Engineer: The target is a desulfoferrodoxin ferrous iron-binding domain-containing protein from a Lentisphaerota bacterium: MKNHVRELYKCPKCNLAVEIASACGCEEPCMRCCGEKLVPVKANTVDAALEKHVPHVERVDDKLIVQIGSEPHPMTGAHHIVWIEVVGGAWSLRKYLTEDEKPCGEFKLCCSCKEKVKVRAYCNLHGLWEKEI

The starting antibody Fv, with heavy (HC) and light (LC) chains each numbered sequentially, is: VH: EVQLQESGPSLVKPSQTLSLTCSVTGDSSGIEYWSWIRKFPGNKLEYMGYIKYDGKTYYHPSLKSRISITRDTSKNQHYLQLSSVTTEDTATYYCANRELDYWGEGTLVTVSA VL: DIVLTQSPATLSVTPGDSVSLSCRASQSVFRYLHWYQQKSHESPRLLIKYATTLDSGIPSRFSGSGSGTDFTLSINSVETEDFGMYFCQQDLTKAPTFGGGTKLEIK

The predicted pose of the binder on its target:
């Protein structure tokens, strides 16, 4: 499968994660870390609590009010949400978080944002989680 | 279960340093932050700051020049020092965890001449 | 700082009455709003966490609602042990803030 812009890959041995900024036509990724090929990070595929990982999103006027998940996700040194992102057609907004912050944010969209957007969250232990709205 | 207990002098003179100890007993594994909170006469609660498991601290900006929170992990104790106190620092002082669901019993500190 | 405004300041009721206490935040705190009870000469006790979740061991007559800026603590059929101070608290920010409290007293 060809890679696409914004897709995530991770090292199976360490905590390195990479995001495709510009895609290539290669059928197989050539990226490696720790002697291993990087593996795709697919959203919503890790067996972990959905209620703490899938973004909880509310649209109010031109804002998205986001919390990760319907039950708050832990924010500790060992286990936390690294970033929250809203992805539109030609744009994205990303908020990076530290363990000292809560896994939530307000994202102001441009005018006339009635199109579907994807809200993503990355957990350092449980990978990528998303919801389309 | 975790238990917290504040200790220290109940009377401190103005311009001196208020020093309190929080002693932690029970299973505190997995707790990463320890906080100090005070309650003034009139029921106003004020969050003072915290110390993390790695020794990093956060202090409320209104107290930043006067407050110090430290710890001794071998004794399972956390310490509050508040310098240059005035009568306005008279309050009941509590230690607590990050989530503020475990509180000490509180210790009243009166600042007067 | 995020200001939490509680109303009313005092609520006088007879045991058996049902009551609601209000907490309004100066800006959105999402669901990072918690409710505490404090009786005379005691430490604060957590009642409701994350706006709606009852803490372990808290009677079911207590409930919480709201999100964002407007929050309510409800007590269905007040009992004599419920009289005391009630505080809301937000921990969205590194320095949590507390409301000024509502005193629940016997009529």
């Amino acid at each position: 499968m060809k890679n696409h812009v914004r897709e995530l890959y991770k090292c199976p041995k360490c905590n390195l994660a990479v995001e495709i900024a510009s895609a290539c036509g290669c059928e197989e990724p050539c990226m490696r870390c720790c002697g291993e090929k990087l593996v795709p990070v697919k959203a919503n595929t890790v067996d972990a609590a959905l209620e703490k990982h899938v973004p909880h999103v509310e649209r109010v006027d031109d804002k998205l009010i986001v919390q990760i998940g319907s039950e708050p996700h832990p924010m500790t040194g060992a286990h936390h949400i690294v970033w929250i992102e809203v992805v539109g057609g030609a744009w994205s907004l990303r908020k990076y978080l530290t363990e000292d912050e809560k896994p939530c944010g307000e994202f102001k969209l441009c005018c006339s944002c009635k199109e579907k957007v994807k809200v993503r969250a990355y957990c350092n232990l449980h990978g990528l989680w998303e919801k389309e709205i | 279960e975790v238990q917290l207990q504040e200790s220290g002098p109940s009377l401190v003179k103005p311009s001196q340093t208020l020093s309190l100890t929080c002693s932690v007993t029970g299973d505190s594994s997995g707790i990463e932050y320890w906080s100090w909170i005070r309650k003034f006469p009139g029921n106003k609660l004020e969050y003072m700051g915290y110390i993390k498991y790695d020794g990093k601290t956060y202090y409320h900006p209104s107290l930043k020049s006067r407050i110090s929170i430290t710890r001794d992990t071998s004794k399972n104790q956390h310490y509050l020092q508040l310098s240059s106190v005035t009568t306005e620092d008279t309050a009941t002082y509590y230690c607590a965890n990050r989530e503020l669901d475990y509180w000490g019993e509180g210790t009243l500190v009166t600042v007067s001449a | 700082d995020i200001v939490l405004t509680q109303s009313p300041a005092t609520l006088s009721v007879t045991p058996g009455d049902s009551v609601s206490l209000s907490c309004r935040a100066s800006q959105s705190v999402f669901r990072y709003l918690h409710w505490y009870q404090q009786k005379s000469h005691e430490s604060p006790r957590l009642l409701i966490k994350y706006a709606t979740t009852l803490d372990s061991g808290i009677p079911s007559r207590f409930s919480g609602s709201g999100s964002g800026t407007d929050f309510t603590l409800s007590i269905n059929s007040v009992e004599t042990e419920d009289f005391g101070m009630y505080f809301c608290q937000q921990d969205l920010t590194k320095a949590p803030t507390f409301g000024g409290g509502t005193k629940l007293e016997i009529k």

Analyst: All structures and binding outcomes here are computed predictions, not measurements.

Engineer: What do HC R98->L in CDR-H3 and LC F30->I in CDR-L1 do?

Analyst: They are predicted to impair binding severely. Originally, HC R98 hydrogen-bonds to the target backbone at M75 and E99, while LC F30 lies against target strand residues I65, C104, G105 and E106. The mutant cannot be placed reliably, and either replacement could be responsible. The starting design remains the baseline.

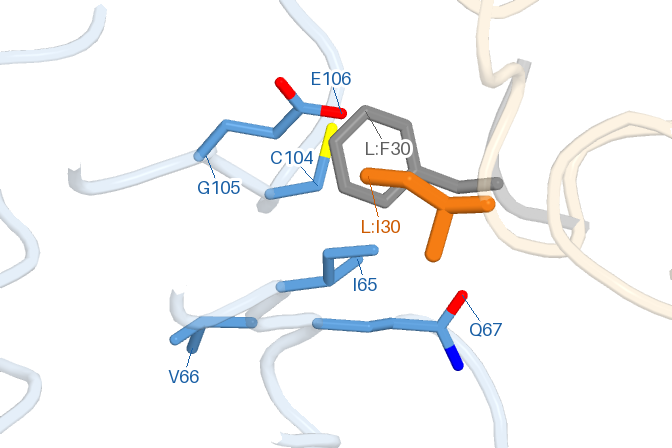
LC F30->I is shown beside target I65, Q67 and C104 to E106, with the old side chain gray, the new orange and the target blue. Here and below, any dashes link polar atoms that lie close in one sampled model; some don't hold up in repeat predictions, and the text doesn't count them.

Engineer: What about LC F30->W with LC Y32->R, both in CDR-L1?

Analyst: A large predicted loss, so neither is kept. LC Y32 rests against target K102 and C104, where arginine might be repelled by the lysine. Tryptophan might also crowd the strands, but there is no dependable bound structure to tell.

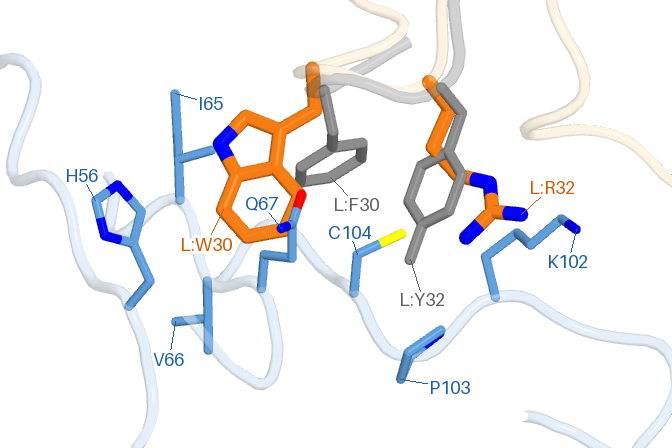
LC F30->W and Y32->R are overlaid on the earlier design's pose, near target I65, Q67, K102 and C104.

Engineer: And LC R31->I in CDR-L1 with LC L92->V in CDR-L3?

Analyst: This mutant is expected to be a stronger binder and becomes the baseline. LC 31 trades a hydrogen bond to the target's S70 backbone for packing against its Q67 and P72, which plausibly suit a compact hydrophobic side chain. LC 92 still touches target K102, and HC Y50 gains a hydrogen bond to target D100.

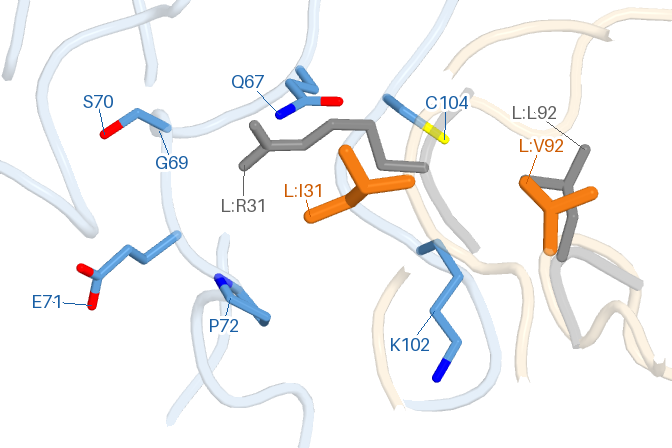
LC R31->I and L92->V appear with target Q67, S70, P72 and K102.

Engineer: How does LC Y32->P fare alongside LC K94->F in CDR-L3?

Analyst: Predicted binding is far weaker, and the baseline stands. LC Y32 normally meets target K102 and C104, and LC K94 meets target D100, but the mutant's placement is uncertain. Proline removes the ring and may distort the loop, though its effect cannot be separated from the phenylalanine's.

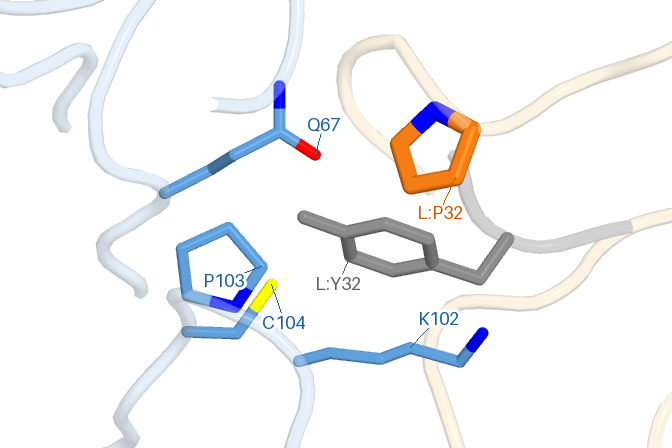
LC Y32->P is drawn near target Q67, K102, P103 and C104.

Engineer: Suppose we pair LC F30->V with LC Y32->E?

Analyst: That is predicted to impair binding greatly and is dropped. The baseline's rings cover target I65 to Q67, K102, C104 and G105; without them, no convincing complex emerges. Valine probably covers too little, and glutamate may be a poor substitute for a ring even beside a lysine.

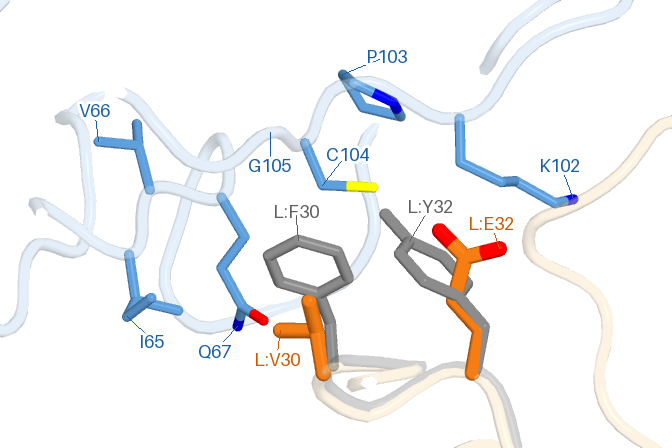
LC F30->V and Y32->E are superimposed on the earlier design's pose, beside target I65, Q67, K102 and C104.

Engineer: What follows from LC V92->L and LC A95->S in CDR-L3?

Analyst: Predicted binding is essentially unchanged, so the baseline stays. Leucine and valine both reach target K102, and LC 95 makes no lasting contact either way. HC Y50 loses its bond to target D100 at no evident cost. This hints that LC I31 mattered more in the earlier gain.

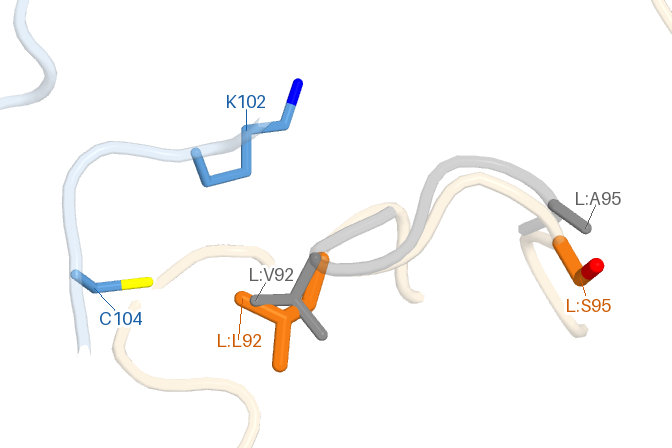
LC V92->L and A95->S are shown with target K102 and C104.

Engineer: How about LC S28->R in CDR-L1 and LC Y50->N in CDR-L2?

Analyst: A predicted gain, and both enter the baseline. Where serine only grazes target E106, LC R28 forms a salt bridge with it and leans on target I65. Its length and charge plausibly help, although the replacements come together. LC N50 keeps the tyrosine's contact with target P72. Elsewhere, HC Y53 gains a hydrogen bond to target E99, while HC R98 loses its backbone bonds and its proximity to the like-charged target K102.

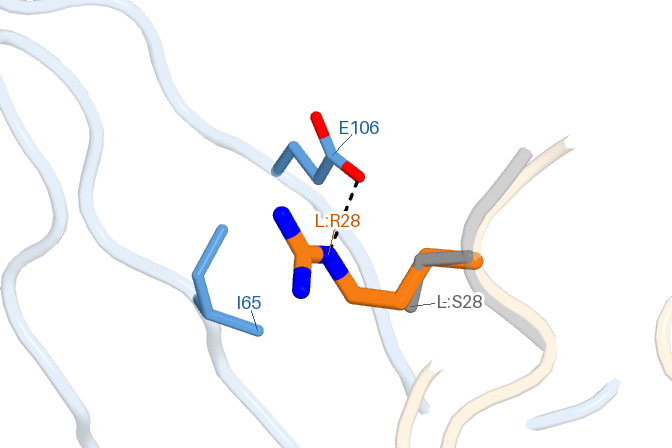
LC S28->R appears beside target I65 and E106.

Engineer: What if LC F30->V comes with LC Y32->N?

Analyst: The mutant is expected to be a much weaker binder and is set aside. The rings that meet the target's strands and K102 are gone, and no trustworthy arrangement results. Since neutral asparagine fares poorly too, lost packing seems a likelier explanation than charge alone.

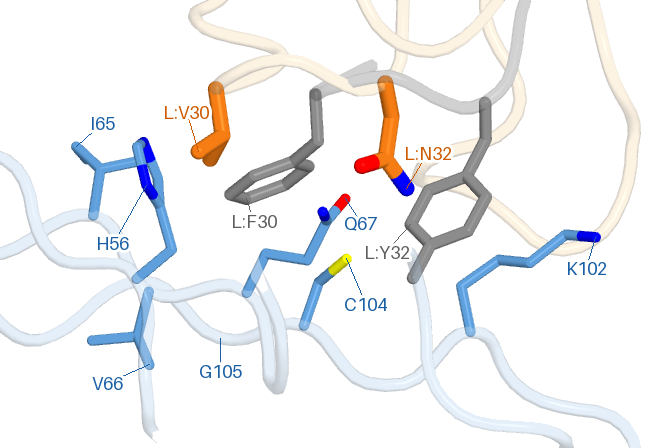
LC F30->V and Y32->N are drawn with target I65, Q67, K102, C104 and G105.

Engineer: And HC E32->D in CDR-H1 with LC F30->T?

Analyst: The predicted loss is large, so the baseline holds. HC 32 gives up only a glancing touch on target T76 and G77. LC T30 merely brushes target I65 and Q67, whereas phenylalanine covers them along with C104 and G105. LC N50 also leaves target P72, which LC Y32 picks up, and HC R98 regains its backbone bonds. The missing ring is the likeliest cause.

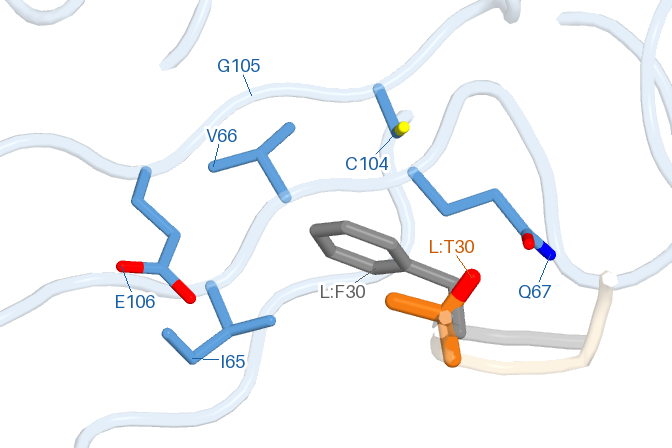
LC F30->T is shown against target I65, Q67, C104 and G105.

Engineer: What happens with LC Y32->S plus LC D91->Q in CDR-L3?

Analyst: They are predicted to impair binding sharply, and neither carries forward. In the baseline, target K102 has LC Y32 alongside it and a salt bridge to LC D91. Removing both ring and charge may leave that lysine unsupported, but the mutant's position is too uncertain to confirm this.

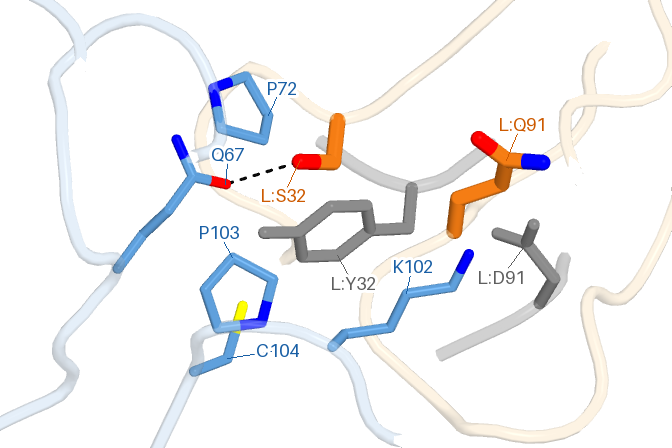
LC Y32->S and D91->Q appear near target P72, K102 and C104.

Engineer: What of LC T52->K in CDR-L2 with LC V92->L?

Analyst: Expected binding stays about level, and so the baseline is retained. Neither side chain at LC 52 steadily engages the target, and LC 92 touches target K102 as before. HC R98 recovers its bond to the target's E99 backbone without apparent benefit.

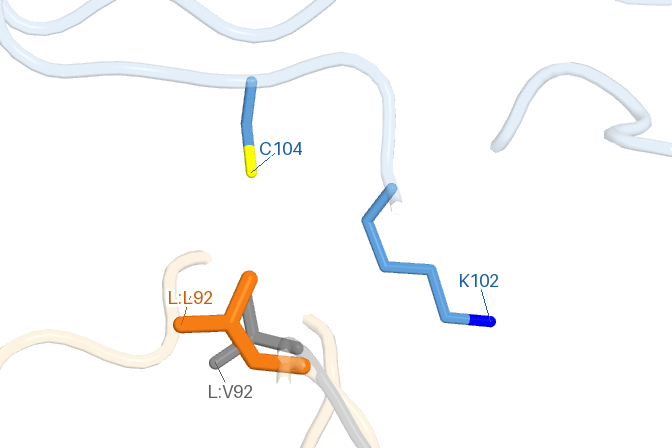
LC V92->L is drawn beside target K102 and C104.

Engineer: How do HC Y33->D in CDR-H1 and LC F30->Y compare with the baseline?

Analyst: There is no clear predicted change, and they are not adopted. LC Y30 preserves the ring's packing and adds a hydrogen bond to the target's G105 backbone. Target D100 loses its contacts with HC Y33 and HC Y50 but gains a salt bridge with HC R98. These effects may cancel.

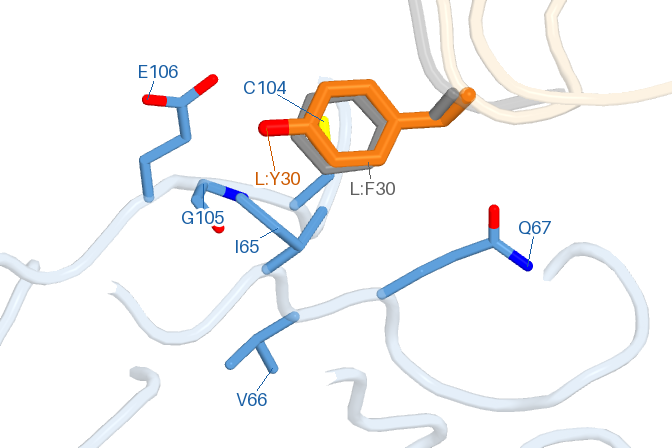
LC F30->Y is shown with target I65, Q67, C104 and G105.

Engineer: And HC Y33->D with LC R28->S?

Analyst: That brings a large predicted loss and is discarded. Contacts around target D100 shift as in the previous mutant, but LC S28 also forfeits the salt bridge to target E106 and scarcely reaches target I65. HC Y53 loses its bond to target E99 as well. This suggests LC R28 matters, although LC Y30 may have masked a cost of HC D33 before.

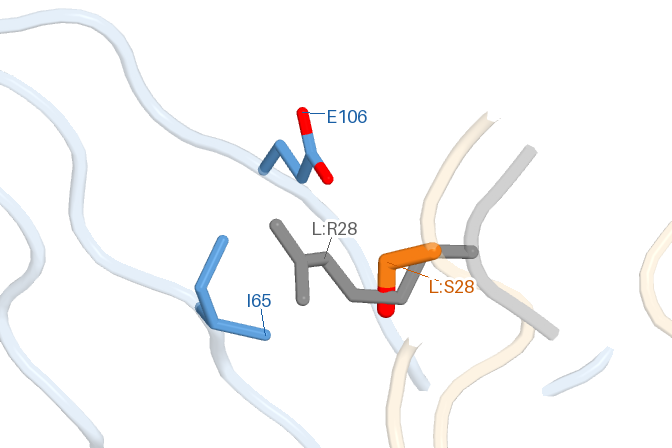
LC R28->S appears next to target I65 and E106.

Engineer: What do HC D54->N in CDR-H2 and LC L33->F in CDR-L1 give?

Analyst: They are predicted to improve binding and join the baseline. Neither position has a stable target contact before or after, so direct contacts do not explain it. HC R98 regains its backbone bonds to target M75 and E99, while again approaching target K102. Loop reshaping or reduced negative charge might contribute.

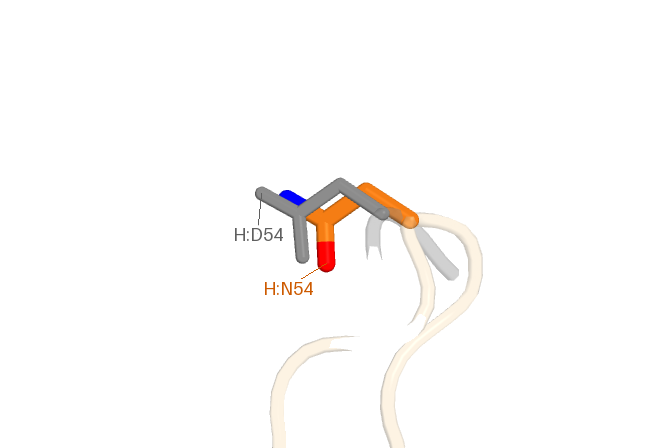
HC D54->N is shown with no target residue close enough to draw.

Engineer: What about LC T52->S with LC D91->Y?

Analyst: The mutant is expected to bind about equally well, leaving the baseline in place. LC 52 remains without a lasting contact, and HC Y50 loses its bond to target D100. LC Y91 replaces the salt bridge to target K102 with packing, suggesting that a ring can stand in for the charge.

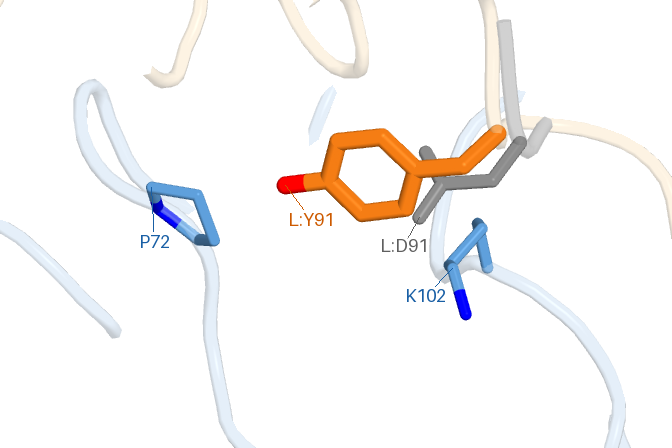
LC D91->Y is drawn with target P72 and K102.

Engineer: Which design comes out best overall?

Analyst: The one carrying HC D54->N with LC S28->R, R31->I, L33->F, Y50->N and L92->V. It is expected to be a far stronger binder than the start, with moderate confidence in its modelled interface. Its sequence is: VH: EVQLQESGPSLVKPSQTLSLTCSVTGDSSGIEYWSWIRKFPGNKLEYMGYIKYNGKTYYHPSLKSRISITRDTSKNQHYLQLSSVTTEDTATYYCANRELDYWGEGTLVTVSA VL: DIVLTQSPATLSVTPGDSVSLSCRASQRVFIYFHWYQQKSHESPRLLIKNATTLDSGIPSRFSGSGSGTDFTLSINSVETEDFGMYFCQQDVTKAPTFGGGTKLEIK

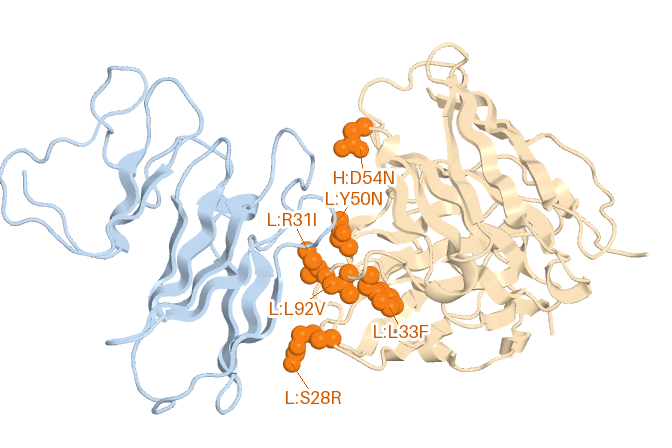
The whole final complex shows the target in pale blue, the binder in pale orange and side chains that differ from the start as orange spheres.

Engineer: So what does this target want from a binder?

Analyst: The predictions favor an interface built around CDR-L1. That means phenylalanine, or perhaps tyrosine, at LC 30 over target I65, Q67, C104 and G105, and tyrosine at LC 32 against target K102 and C104. They also favor a long cationic side chain at LC 28 for target E106, and a hydrophobic one at LC 31 for target Q67 and P72.

The target's acidic E99 and D100 are met by hydrogen-bond donors and positive charge from HC Y33, Y50, K52 and Y53, while HC R98 bonds to the target backbone. There appears to be room for aspartate or tyrosine at LC 91, and valine or leucine at LC 92.

The predictions argue against shortening LC R28 or removing the ring at LC 30 or LC 32; every mutant lacking either ring shows a large predicted loss. Because all replacements come in pairs, each single-position preference remains an inference.